Q: The target is the bacterial phosphodiesterase YaeI: MWESGWLEVNRREVKLDKPHALETPIKVLHLSDLHASKVVSLAYLRRALKMGLDLQPDLICVTGDFITWKYKRYAEYAEVLSQLSAAAPTFACLGNHDGGSWAEGKMKLGNGDSAEVRELLKTAKIQLLHNEHTTTTINGREINLVGVGDLWNRECEPKAAFDGIDTTRPTLLLSHNPDTKDELAAYPWQLMLSGHTHGGQLYLPGLGAPLAPVKNKKFVRGLHRLDTRWLHISKGVGSLHGVRFNCRPEVTLLTVA
The starting design is a 91-residue minibinder: DRERLARRLARLFQGFFDVAREILADDDDDDDDDEITKKDAKEMLKNLEKRAKEHFKNPRDFDPDSLDFLMFVDDAWDLIDLVAVFHRRRR
Where do they meet?

A: The binder's third helix runs from target W152 and P213, past H97 and W69, to V39 and L240. Its second helix faces target M107, K108 and L109, and an acidic loop lies near target K38 and K72. All structures and effects on binding here are computed estimates, not measurements. Mutations are in the binder, each set made on the best design so far, the working design.

Q: Does the mutant with D40->Y, V73->K and F86->D bind less or more avidly than the working design?

A: Far less avidly, by prediction. These positions originally touch target L109, L211 and K38, respectively. The mutant has no reliable modelled pose, so its contacts are unknown, though putting a charged lysine beside L211 is plausibly costly.

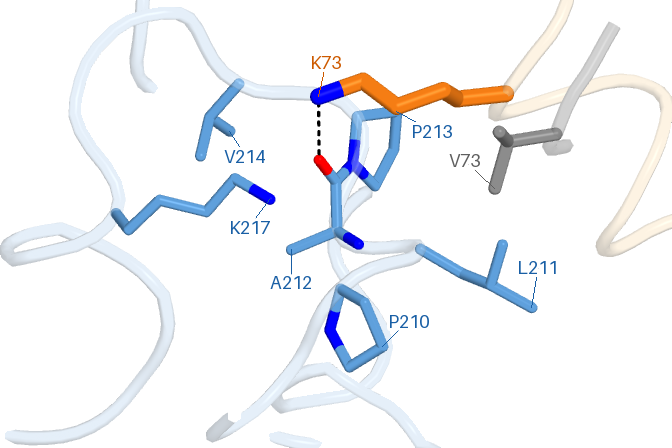
V73->K near target L211 and P213, with the old side chain gray, the new one orange and target residues blue. Only one of the repeated predictions is pictured each time, with dashes for its possible hydrogen bonds; some don't hold up in repeat predictions, and the text doesn't count them.

Q: Do N47->D, K50->R and K53->R strengthen, weaken or preserve binding?

A: They preserve it, by this estimate, and are not kept. Position 47 rests against target M107 either way. Positions 50 and 53 stay positive and have no consistent target contact before or after.

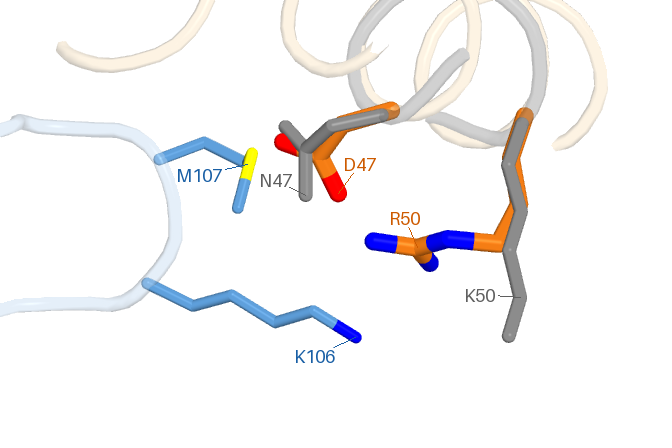
N47->D and K50->R near target K106 and M107.

Q: Do I36->M, D78->L and D81->E leave the target bound more firmly?

A: No, far less firmly in the prediction. M36 keeps the contacts with target W69 and L109, and L78 adds T68 and H97 to W69. But E81 loses aspartate's salt bridge to target R244 and only grazes V39, so the longer acid may fit poorly.

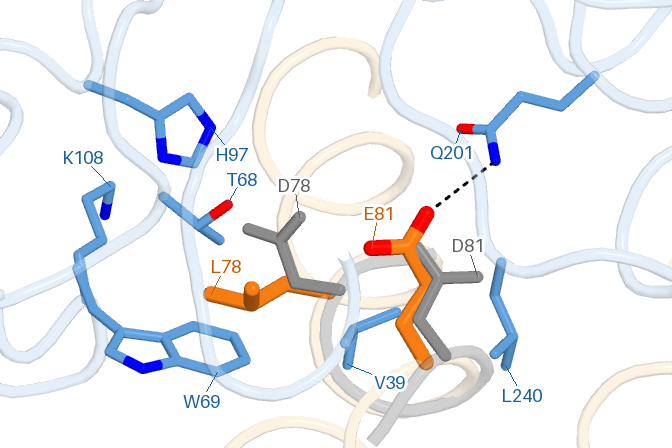
D81->E and D78->L among target V39, T68, W69 and H97.

Q: What do D34->N, D81->G and F86->Y do to affinity?

A: They lower predicted affinity sharply. The salt bridges from position 34 to target K38 and from 81 to target R244 disappear, and Y86 loses phenylalanine's contact with K38. Binder R88 also releases target L240 and H241. Glycine may loosen the helix too.

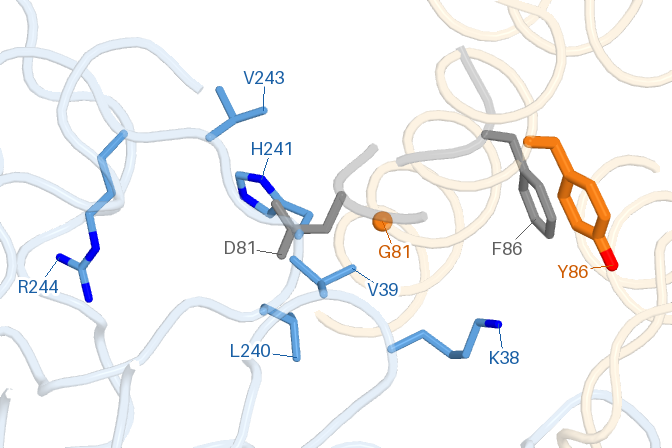
D81->G and F86->Y near target K38, V39 and R244.

Q: How does the mutant with L70->F, W77->L and D81->I rank against the working design?

A: Far below it in predicted binding. F70 adds target K215 to leucine's contacts, but the smaller L77 keeps only Q201, losing V243 and R244. I81 trades the R244 salt bridge for nonpolar contacts, which may not compensate.

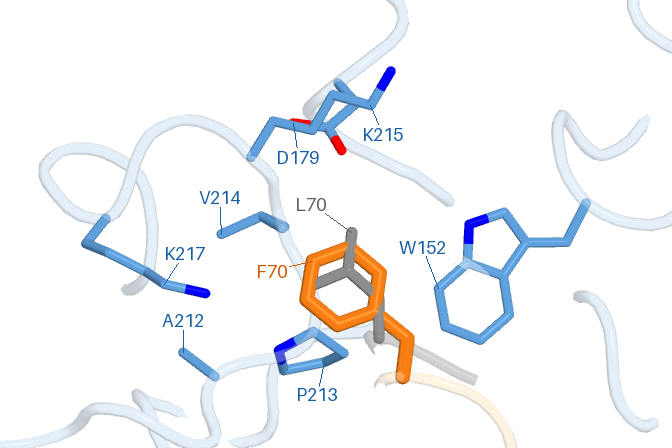
L70->F beside target W152, P213, V214 and K215.

Q: Does the mutant with L67->I, L70->E and D75->T bind less or more avidly?

A: Less avidly, as modelled. I67 still meets target W152. E70 loses target V214 and brings a negative charge near D179, while T75 touches M107 but gives up the salt bridge to K108. Both charge changes look unfavorable.

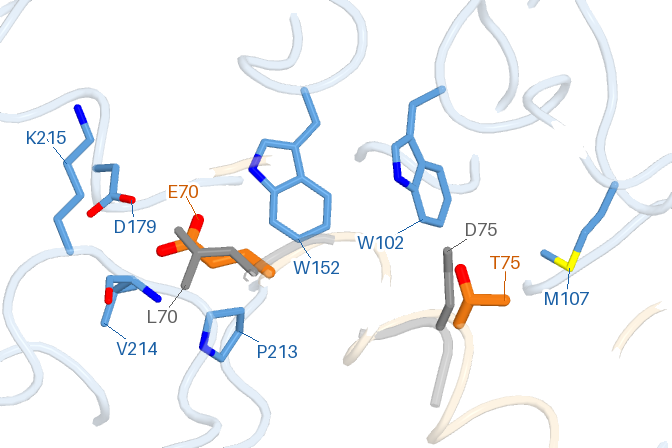
L70->E and D75->T near target M107, W152 and D179.

Q: What is the best estimate for D75->H, D78->E and F86->A?

A: They weaken binding, by this estimate. E78 gains hydrogen bonds to target W69 and H97, but H75 loses the K108 salt bridge and A86 no longer reaches K38. Those losses may outweigh the gain.

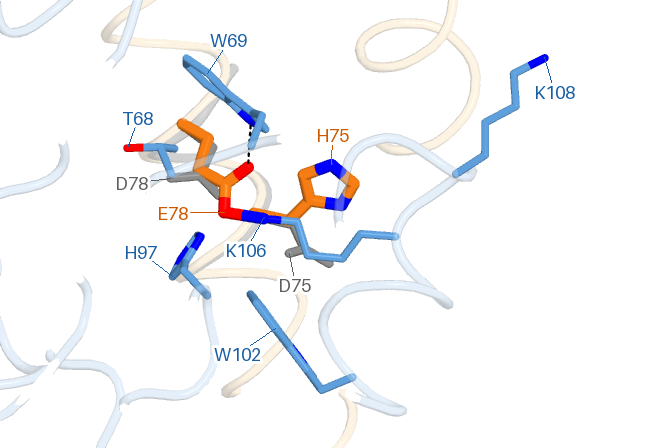
D78->E and D75->H near target W69, H97 and K108.

Q: Is the target held more firmly with D65->L, L82->M and R88->A?

A: No, much less firmly, by prediction. L65 settles against target K215, which aspartate only brushes, and M82 keeps the W69 contact. A88 loses arginine's contact with target L240 and its hydrogen bond to the H241 backbone, possibly freeing this end of the helix.

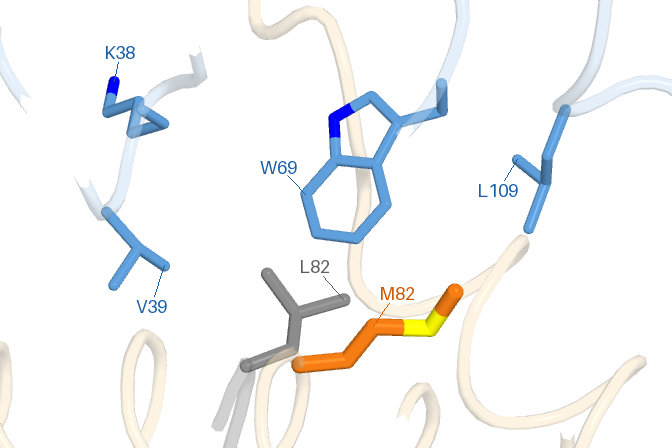
L82->M near target W69 and V39.

Q: What happens to affinity with L82->S, F86->I and R89->M?

A: Predicted affinity falls steeply. In the working design, L82 lies against target W69, while F86 and R89 sit by K38. Removing R89's like charge might seem helpful, but serine offers W69 little nonpolar surface. With no dependable pose, the cause stays uncertain.

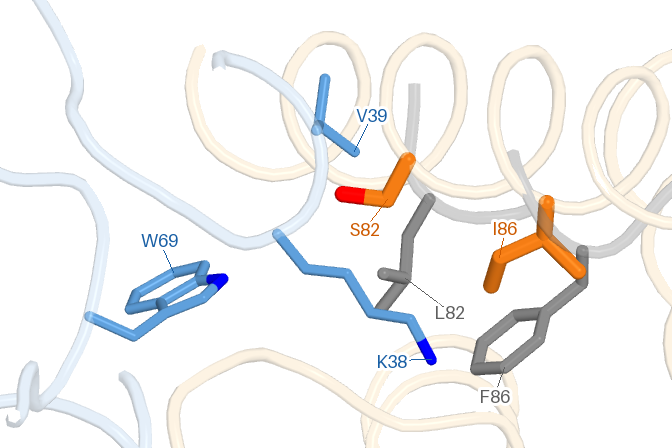
L82->S and F86->I near target K38 and W69.

Q: Where does the mutant with L12->A, M71->L and A84->L rank?

A: Far below the working design, as computed. A12 loses a marginal contact with target L211, L71 still touches W102 and W152, and position 84 remains peripheral, though binder R88 slips off target L240. These modest changes do not explain so large a drop.

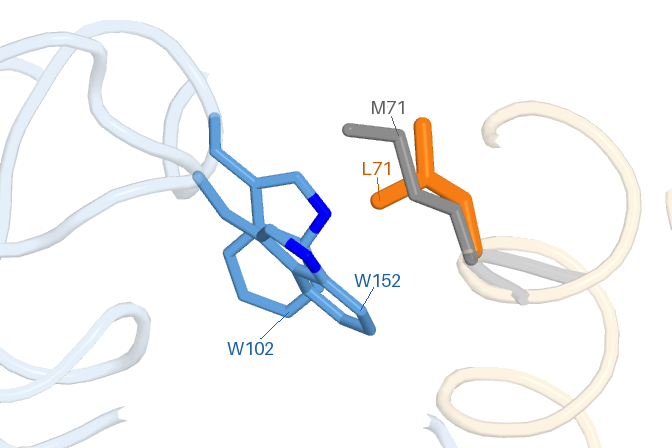
M71->L beside target W102 and W152.

Q: Is binding less or more avid with L82->N, F86->Y and R88->L?

A: Far less avid in the prediction, with no trustworthy pose. The mutations remove the leucine facing target W69, alter the ring beside K38, and replace the arginine bonded to the H241 backbone. A leucine side chain cannot make that hydrogen bond.

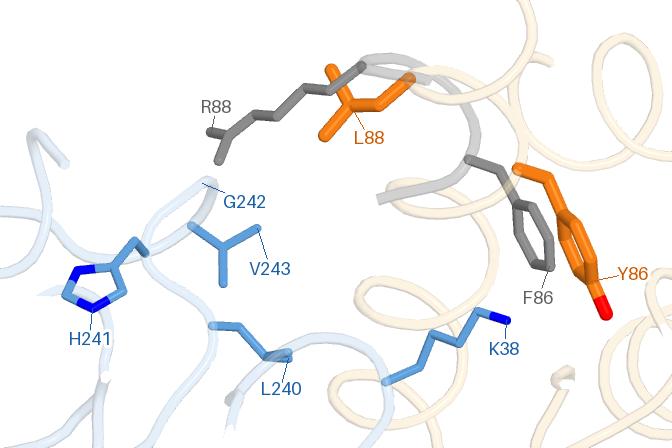
R88->L and F86->Y near target K38, L240 and H241.

Q: Do E35->K, M71->L and R89->H strengthen, weaken or preserve binding?

A: They weaken it, by this estimate. E35 lies along target K70, Y71 and K72, whereas K35 keeps only K70, perhaps repelled by this positive loop. L71 retains both target tryptophans, and H89 removes a like charge near K38 without forming a lasting contact.

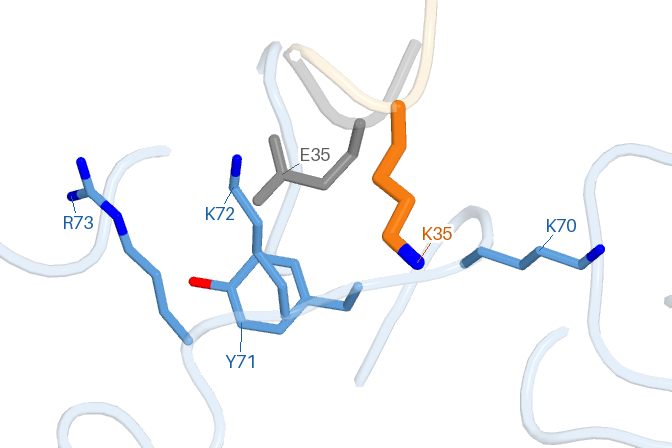
E35->K beside target K70, Y71 and K72.

Q: Do I36->P, E43->A and M71->R give a firmer hold?

A: No, a less firm one, as modelled. P36 keeps target W69 and gains a backbone hydrogen bond to K38, but loses L109. A43 drops a faint contact with target M107, and R71 keeps W102 but loses W152. The lost nonpolar contacts may be the cost.

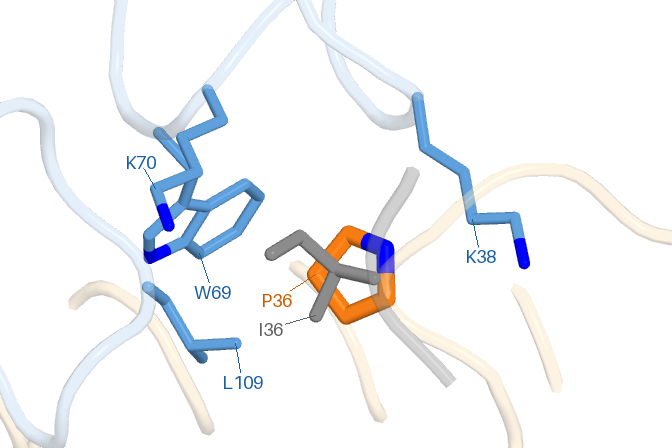
I36->P near target K38, W69 and L109.

Q: What do D34->Y, D78->H and V85->Y do to affinity?

A: They raise predicted affinity, and this mutant becomes the working design. Y34 exchanges the salt bridge with target K38 for contact with K72. Where D78 touches target W69, H78 fits against H35, T68 and H97 and hydrogen-bonds to H97. Y85 keeps target K38 and V39 but loses L240. A polar ring plausibly suits the histidine-lined pocket at 78, though no mutation is isolated.

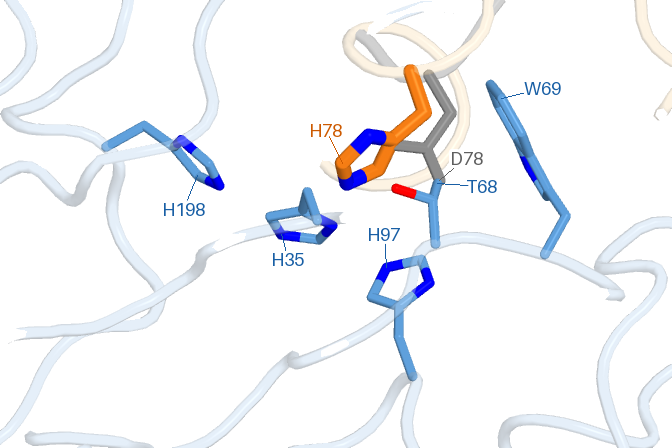
D78->H among target H35, T68, W69 and H97.

Q: How does adding N47->D, M71->Q and F86->Y rank against this new working design?

A: Above it in predicted binding, so all three are carried forward. D47 keeps target M107 and adds a salt bridge to K106. Q71 touches both W102 and W152, as methionine does. Y86 hydrogen-bonds to target K38, which F86 now only skims. The new polar bonds may explain the gain, but context seems to matter: N47->D also appears in a neutral mutant, and F86->Y in two predicted to be much weaker.

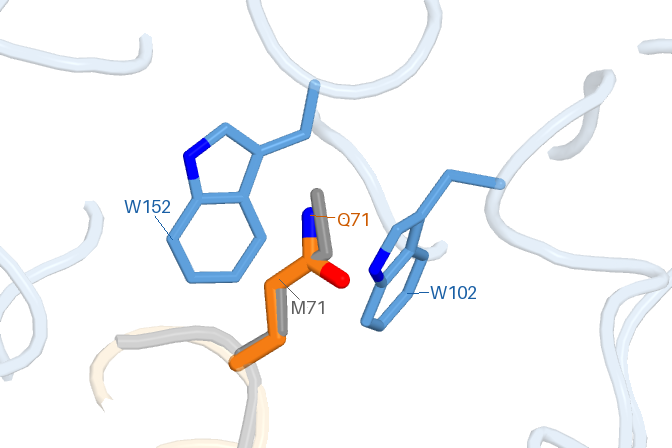
M71->Q beside target W102 and W152.

Q: Which design is best overall?

A: That one, which has a confidently modelled interface and is predicted to bind better than the start. It carries D34->Y, N47->D, M71->Q, D78->H, V85->Y and F86->Y: DRERLARRLARLFQGFFDVAREILADDDDDDDDYEITKKDAKEMLKDLEKRAKEHFKNPRDFDPDSLDFLQFVDDAWHLIDLVAYYHRRRR

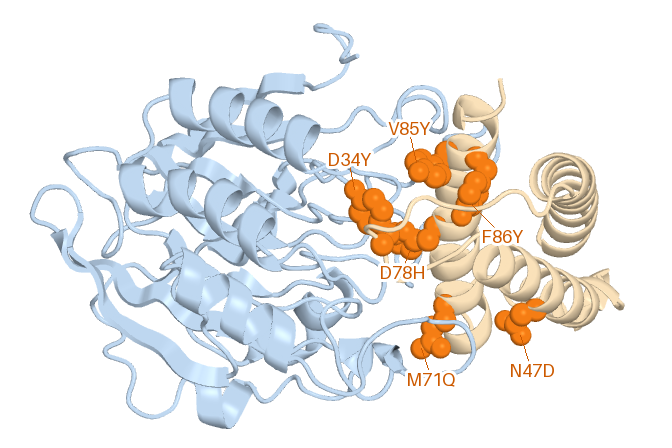
The final complex, with the target pale blue, the binder pale orange and side chains that differ from the start as orange spheres.

Q: What does this target want from a binder?

A: The predictions favor a third helix with nonpolar and polar side chains in matching places, although grouped mutations make each assignment an inference. Binder L70 and V73 cover the nonpolar stretch around target L211 and P213, W77 spans Q201 to V243, and L82 meets W69. Position 71 appears to suit an uncharged side chain reaching both W102 and W152. Binder D74 and H78 hydrogen-bond to target H97, and R88 to the H241 backbone.

Around the edge, the predictions favor acids at binder 35, 47 and 75, facing target K72, K106 and K108, and tyrosines at 34, 85 and 86 around target K38. Aspartate also seems best left at 81, since every mutant replacing it fares far worse, even though its salt bridge is absent from the final model.

They disfavor charges at 70 or 73, a positive residue at 35 or 71, a smaller side chain at 77, small polar residues at 82, and the loss of D75 or R88.